Side-chain substitutions in a minibinder against a GB1/RHD3-type G domain-containing protein

The target comes from a GB1/RHD3-type G domain-containing protein of Actinomycetes and may be one domain of it: MKPRLTFEEHVEMGRALASVRDELLRRNVQLANAYPQSGPPAVPAKKLDQAMRAVEAARTELENALYREHPDTAETTVYYPHSEDRVRF

The starting design is an 80-residue minibinder: SKSPAEEEREALRAELKYQRFLVRRKIHQAEDKIEREFLLLVARGSSEAEALAALRGELIAYAELKIQDEEITELYDAVQ

Backbone model:
Amino acid sequence: MKPRLTFEEHVEMGRALASVRDELLRRNVQLANAYPQSGPPAVPAKKLDQAMRAVEAARTELENALYREHPDTAETTVYYPHSEDRVRF
Amino acid sequence: SKSPAEEEREALRAELKYQRFLVRRKIHQAEDKIEREFLLLVARGSSEAEALAALRGELIAYAELKIQDEEITELYDAVQ
């Protein structure tokens, strides 16, 4: 039987994934400023948008796991940390 | 052991806590979506005023979620 994440591991995961989402958004904006929004030049930004949405979906599913595994301590700031708890790469 | 009244009160508190959790998740997801759409609209050439106008429905839904959070919190505190 495989262990589940501890509460503290969930907190670290939540901070990491929120930071990754923020970086993907910053890069998507960078590409949107640099390239047309249609045709082949727009494809890299569309791929970054897809990656960002996949990270957001993973955060939602991990939050479901947090609530199931640690119901007494779970709170929404674990997977949706305040900006001061996020890092810039 | 717990009385039936204590069990009913604890079940109500747990349900309110769960409903508040669901509302707060929706608030956070709305904040993320509004941020993303605003920043991308501006990067793609909208003015800030045009971007906010495009997000009006989402901003109204967000405000409604914030009101729901306040109402659930008042009920949760009252059951304590």
């Amino acid at each position: 039987m495989k262990p589940r994440l501890t509460f503290e591991e969930h907190v670290e995961m939540g901070r990491a994934l929120a930071s990754v989402r923020d970086e993907l958004l910053r890069r998507n904006v960078q590409l949107a400023n640099a390239y047309p929004q249609s045709g082949p030049p727009a494809v890299p930004a569309k791929k970054l948008d897809q990656a960002m949405r996949a990270v957001e979906a993973a955060r939602t599913e991990l939050e479901n796991a947090l609530y199931r595994e640690h119901p007494d301590t779970a709170e929404t700031t674990v997977y949706y940390p305040h900006s001061e708890d996020r890092v810039r790469f | 052991s717990k009385s039936p009244a204590e069990e009913e009160r604890e079940a109500l508190r747990a349900e309110l806590k769960y409903q508040r959790f669901l509302v707060r998740r929706k608030i956070h997801q709305a904040e993320d979506k509004i941020e993303r759409e605003f920043l991308l609209l501006v990067a793609r050439g909208s003015s800030e005023a045009e971007a906010l106008a495009a997000l009006r429905g989402e901003l109204i839904a967000y405000a409604e979620l914030k009101i729901q959070d306040e109402e659930i919190t008042e009920l949760y505190d009252a059951v304590q």

The site is mostly helical. At one end, the target's Thr60, Glu63, Asn64 and Tyr67 join Thr76, Tyr80 and the loop around Pro71. The middle is charged, with Arg21, Arg53, Glu56 and Arg59 near Leu25 and Met52, and the far end offers Asn28, Val29, Ala32, Asn33 and Gln37. The binder lays its first helix along this surface.

All structures and binding outcomes here are computed, and none has been checked by experiment. Each variant is built on and compared with the reference, the best design so far, which is initially the starting design. Substitutions always name binder residues.

In this binder, Arg25Trp with His28Tyr is predicted to reduce binding sharply. Binder Arg25 forms a salt bridge with target Glu63 and a hydrogen bond to Asn64. Tryptophan gives up both, although it lies against these residues and hydrogen-bonds to target Tyr80. At position 28, tyrosine stays against target Thr76 and Tyr80 but loses the histidine's hydrogen bond to Thr76. Added aromatic surface seems a poor trade for these polar pairings, though the cost cannot be divided between the substitutions.

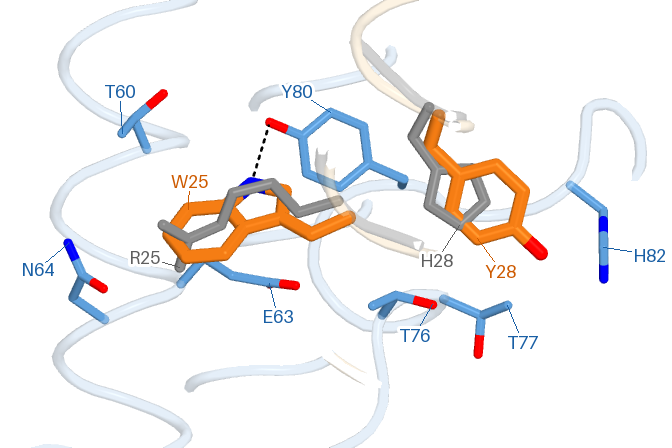
Arg25Trp and His28Tyr near target Glu63, Asn64, Thr76 and Tyr80, with old side chains gray, new ones orange and target residues blue. The close-ups each come from a single predicted structure, whose polar contacts are dashed; only those that persist from model to model count as bonds in the text.

Once Gln29Arg is made, the binder is expected to grip the target more loosely than the reference does. Binder Gln29 hydrogen-bonds to target Thr60 and Tyr80. Arginine loses those bonds and forms a salt bridge with target Glu63, while binder Arg25 loses its own. The new charge apparently displaces an existing pairing, at the expense of a good polar fit.

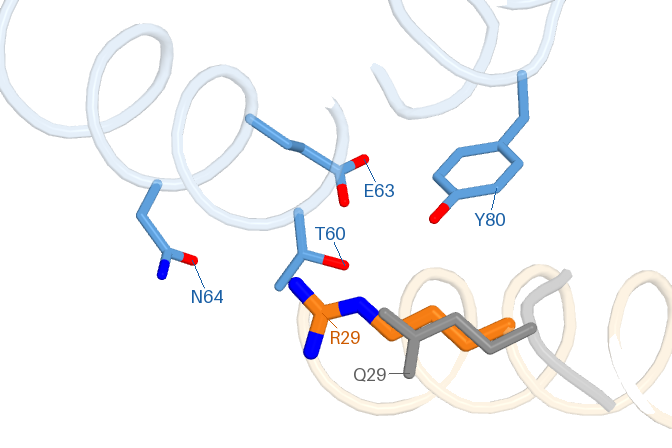
Gln29Arg with target Thr60, Glu63, Asn64 and Tyr80.

Next, Arg25Asn is examined, and predicted binding is diminished by it. Short, neutral asparagine still touches target Glu63, but the salt bridge and the hydrogen bond to Asn64 disappear. Binder Gln29 also loses contact with target Tyr80. This single change suggests that position 25 needs arginine's reach and charge.

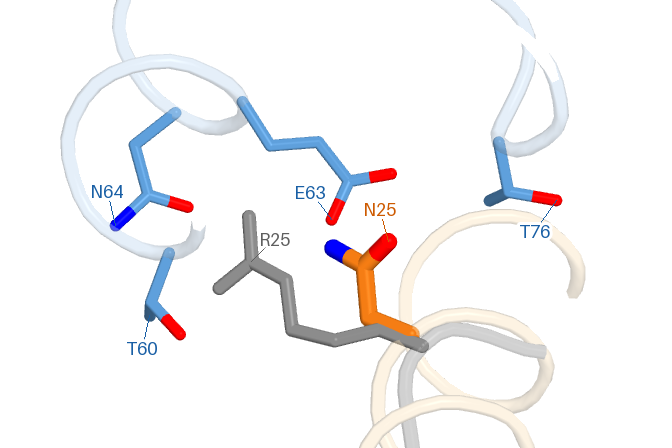
Arg25Asn with target Thr60, Glu63 and Asn64.

Together, Leu40Ile and Arg44Ile leave modelled binding essentially unaltered. Binder residue 40 rests against target Asn28 and Val29 with either side chain, and residue 44 still meets target Gln37. This end of the helix appears tolerant of branched hydrophobic replacements, but the reference stays as it is.

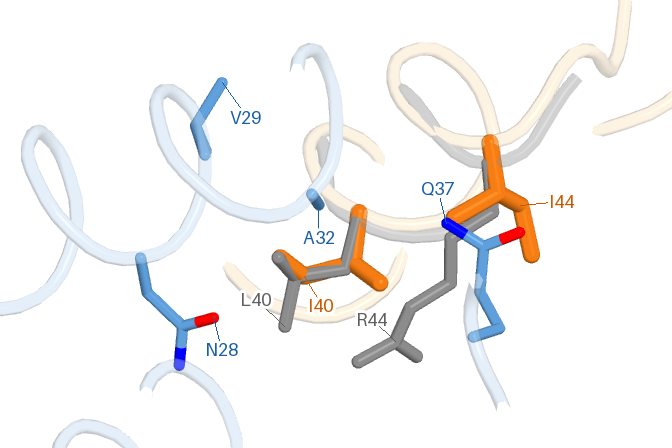
Leu40Ile and Arg44Ile with target Asn28, Val29 and Gln37.

With Phe21Val and Ala43Ile, the predicted grip is far looser than that of the reference. The ring of binder Phe21 spans target Glu63, Tyr67 and Thr76, whereas valine reaches only Tyr67. Isoleucine at 43 presses against target Val29 and Asn33, which alanine only grazes, and binder Gln29 loses its hydrogen bonds. Removing the ring is a plausible cause, but crowding at 43 could contribute.

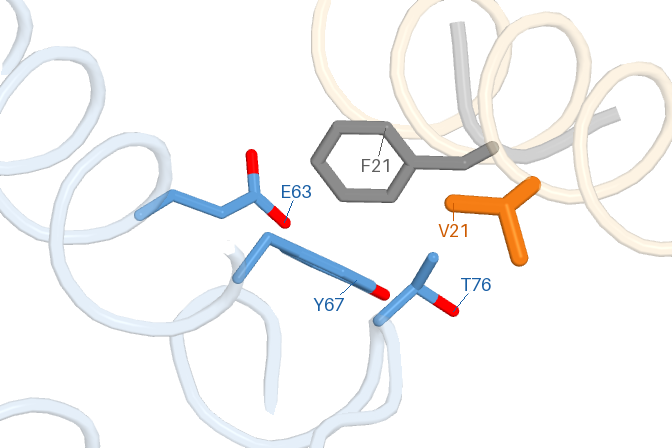
Phe21Val with target Glu63, Tyr67 and Thr76.

The next variant carries Arg36Glu, and computed binding is enhanced by it. Binder Arg36 pairs with target Glu56 but sits close to the like charges of target Arg21 and Arg53. Glutamate reverses this arrangement, forming salt bridges with those arginines while keeping contact with Leu25 and Met52. It now has Glu56 as a like-charged neighbor, yet the patch seems on balance to prefer an acid. This variant becomes the reference.

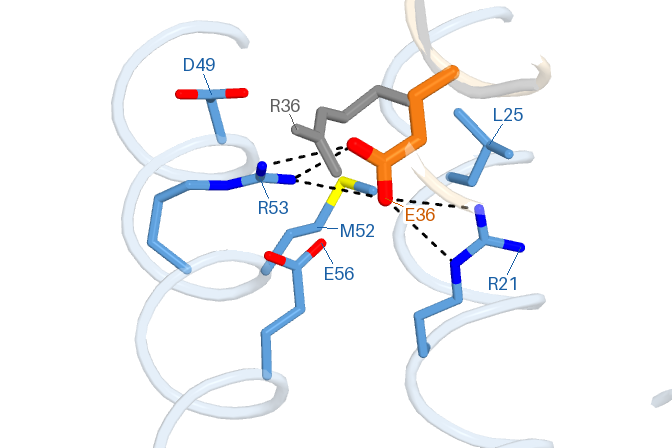
Arg36Glu with target Arg21, Leu25, Met52, Arg53 and Glu56.

Phe21Glu causes a large drop in predicted binding. Glutamate hydrogen-bonds to target Tyr67 but gives up the ring's close fit against Glu63, Tyr67 and Thr76. As the only substitution, it shows that position 21 matters in its own right. A broad nonpolar face probably suits this spot, and an acid near target Glu63 may add repulsion.

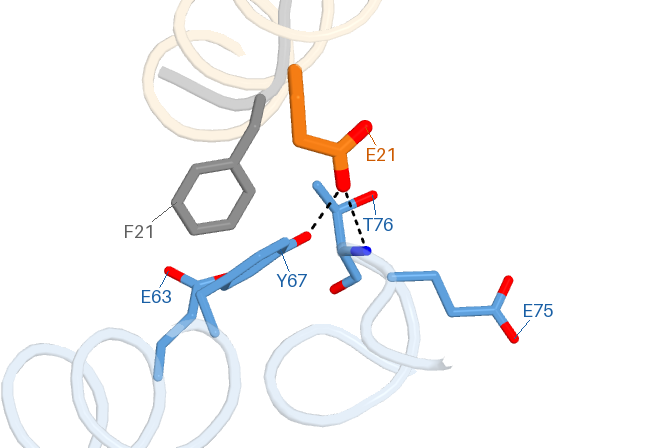
Phe21Glu with target Glu63, Tyr67, Glu75 and Thr76.

Once Arg44Asn is made, the binder should, by prediction, hold the target about as tightly as before. Binder Arg44 touches target Gln37 and makes a backbone hydrogen bond with it, and asparagine likewise touches and hydrogen-bonds to it. Neither length nor charge seems necessary here. The substitution is not kept.

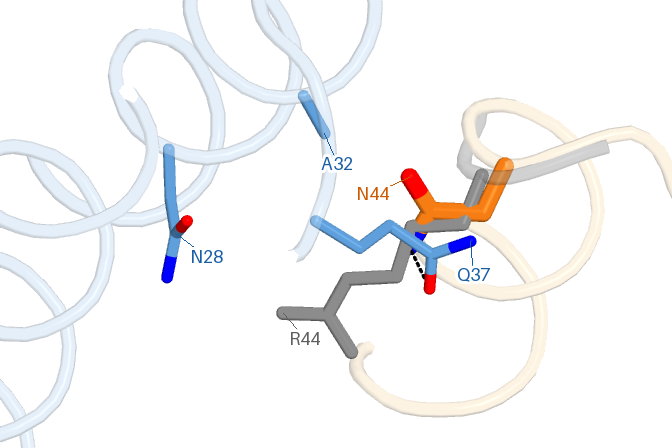
Arg44Asn with target Asn28, Ala32 and Gln37.

Here Lys17Arg is combined with Arg44Asn, and modelled binding is essentially unaffected. Binder Lys17 only brushes target Pro71, while arginine hydrogen-bonds to the backbone of Pro71 and Ala74. Asparagine again keeps the contact with target Gln37. Extra hydrogen bonds do not guarantee a gain, perhaps because exposed groups bond just as well with water. The reference is unchanged.

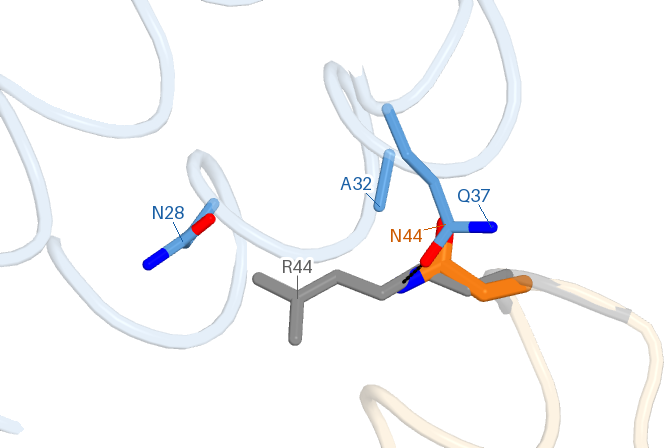
Arg44Asn in the paired variant, with target Asn28, Ala32 and Gln37.

In this binder, Lys17Arg with Tyr62Arg boosts predicted binding. Binder Arg17 again reaches the backbone of target Pro71 and Ala74, and now also lies against Tyr67 and hydrogen-bonds to it. Binder Phe21 extends its contact to target Ala74 and Glu75. Position 62, on the binder's second helix, has no lasting contact with the target before or after. The fuller engagement of Arg17 may explain the gain, but an indirect effect of Arg62 is possible, so neither earns sole credit. Both enter the reference.

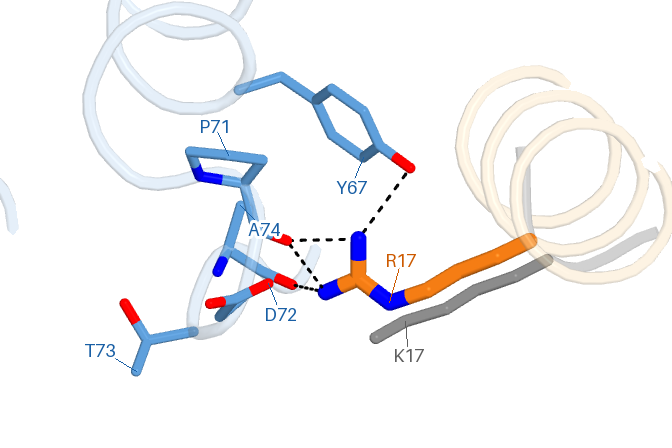
Lys17Arg with target Tyr67, Pro71 and Ala74.

After Ala43Leu, the expected grip is looser than that of the reference. Binder Ala43 sits against target Ala32, and leucine adds contact with Asn33. However, binder Leu40 loses touch with target Asn28, and binder Asp32 loses its salt bridge to target Arg21. The larger side chain may nudge the helix away from its best fit.

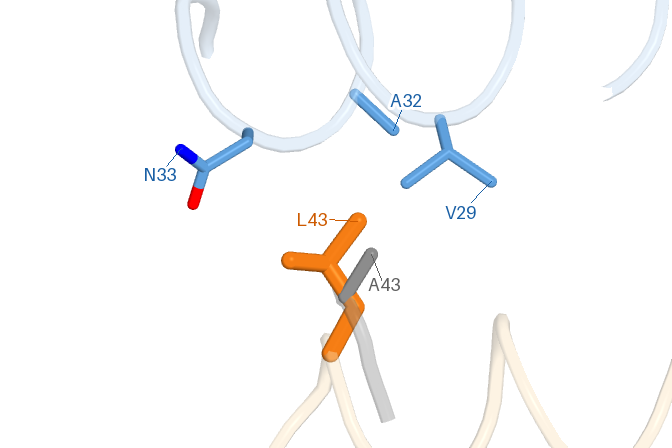
Ala43Leu with target Val29, Ala32 and Asn33.

When Glu35Met is examined, computed binding is about the same. Binder Glu35 forms a salt bridge with target Arg21 and touches Leu25, whereas methionine makes no persistent contact. Binder Asp32 also loses its bonds to that arginine. The contacts do not readily explain why this costs so little, although binder Glu36 keeps its salt bridges. The reference retains Glu35.

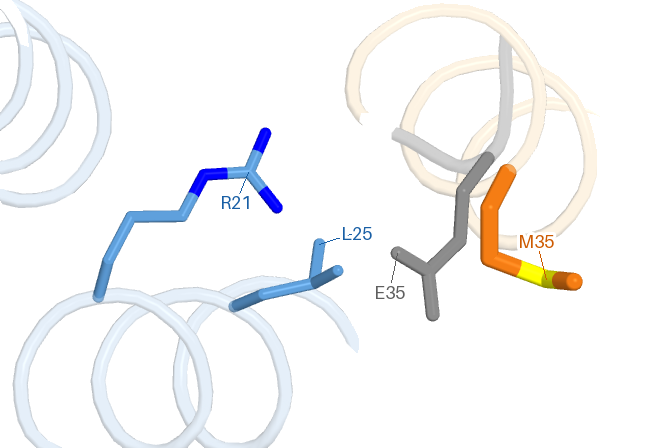
Glu35Met with target Arg21 and Leu25.

Arg17Lys together with Gln29Arg reduces predicted binding. Lysine gives up the bonds to target Tyr67, Pro71 and Ala74, and binder Phe21 loses contact with Ala74 and Glu75. Arginine at 29 hydrogen-bonds to target Thr60 this time, but again loses Tyr80. Since Gln29Arg is unfavorable alone, this variant cannot establish how much Arg17 is worth.

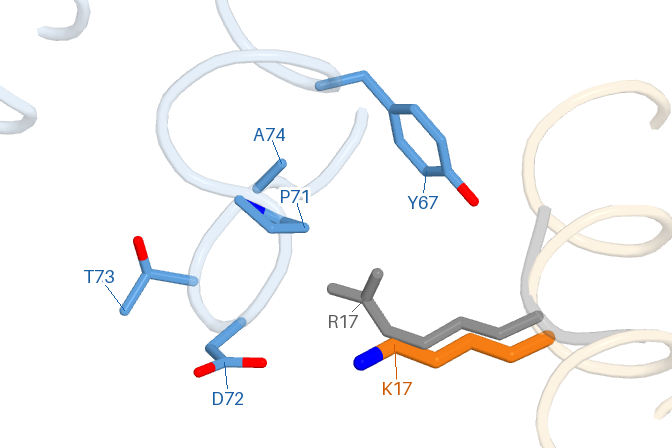
Arg17Lys with target Tyr67, Pro71, Asp72 and Ala74.

Once Glu36Arg and Ala43Ile are made, the binder is modelled to hold on more loosely than the reference does. Arginine regains the salt bridge to target Glu56 but again faces the positive charges of Arg21 and Arg53. Isoleucine adds contact with target Val29 and Asn33, while binder Leu40 loses Asn28 and Val29. The result fits both the earlier charge preference at 36 and the suspected crowding at 43, without separating them.

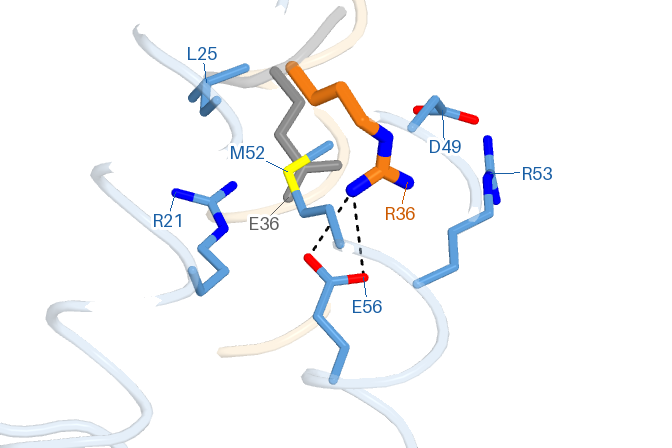
Glu36Arg with target Arg21, Arg53 and Glu56.

Next come Tyr18Glu and Arg44Ala, and predicted binding is diminished by the pair. Binder Tyr18 lies against target Tyr67 and makes a backbone hydrogen bond with it. Glutamate falls out of contact, and binder Arg17 loses Tyr67 too. Alanine at 44 still touches target Gln37. Given the tolerance seen at 44, losing the tyrosine is the likelier cause, though it is not tested alone.

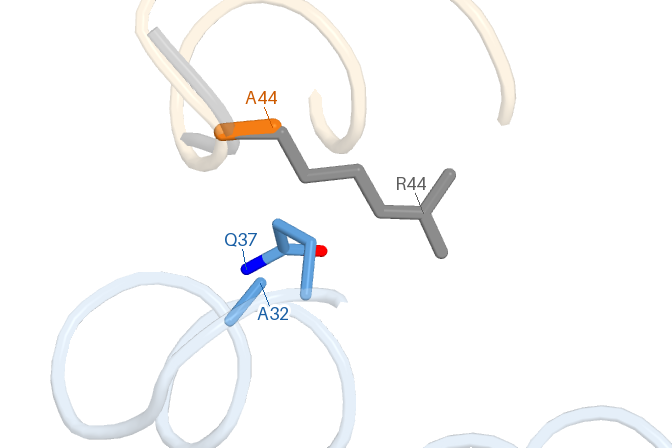
Arg44Ala with target Ala32 and Gln37.

The combination of Phe21Met and Glu35Gln weakens modelled binding. Methionine keeps only target Tyr67 from the broad patch covered by phenylalanine, and the binder's Arg17, Tyr18 and His28 each lose contact of some kind. Glutamine at 35 trades the salt bridge with target Arg21 for a hydrogen bond. Because position 35 tolerates methionine, suspicion falls mainly on position 21, where a flexible chain seems a poor stand-in for a flat ring.

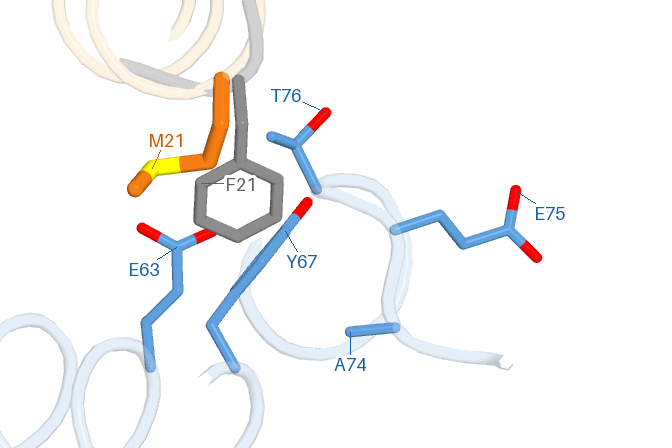
Phe21Met with target Glu63, Tyr67, Ala74, Glu75 and Thr76.

With Leu39Gln, the predicted grip is about as tight as that of the reference. Binder Leu39 rests against target Leu25, while glutamine only skims Leu25 and Val29. This hydrophobic contact appears to contribute little, and the substitution is not carried forward.

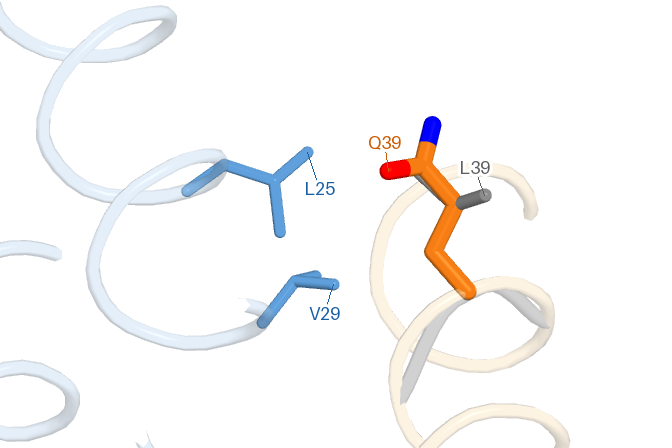
Leu39Gln with target Leu25 and Val29.

The best design overall carries Lys17Arg, Arg36Glu and Tyr62Arg. Its interface is modelled with confidence, and it is predicted to bind far better than the starting design.

Its sequence is: SKSPAEEEREALRAELRYQRFLVRRKIHQAEDKIEEEFLLLVARGSSEAEALAALRGELIARAELKIQDEEITELYDAVQ

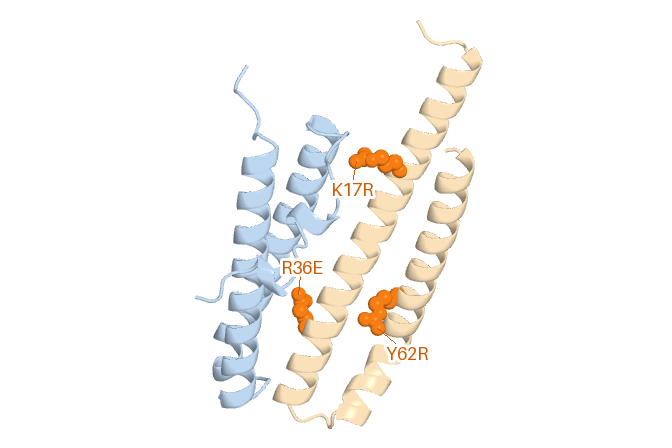
The final complex, with the target pale blue, the binder pale orange and the side chains changed by Lys17Arg, Arg36Glu and Tyr62Arg as orange spheres.

The predictions favor a helix with a large aromatic side chain at binder position 21, where phenylalanine covers target Tyr67, Thr76 and their neighbors. Every variant replacing it fares worse. Beside it, they favor Tyr18 against target Tyr67 and Arg17 reaching the Pro71 loop, although both are judged only in combinations and the gain with Arg17 comes alongside Arg62.

Further along, the predictions favor matched polar groups: arginine at binder position 25 for target Glu63 and Asn64, glutamine at 29 for Thr60 and Tyr80, and, less certainly, histidine at 28 for Thr76. The clearest single gain comes from an acid at 36, facing target Arg21 and Arg53. Binder Asp32 also pairs with target arginines but is never varied.

Binder positions 35, 39, 40 and 44 appear more forgiving, while 43 is best kept small. The predictions argue against arginine at 29 or 36, against losing the ring at 21 or the charge at 25, and against added bulk at 43, even when it brings new contacts.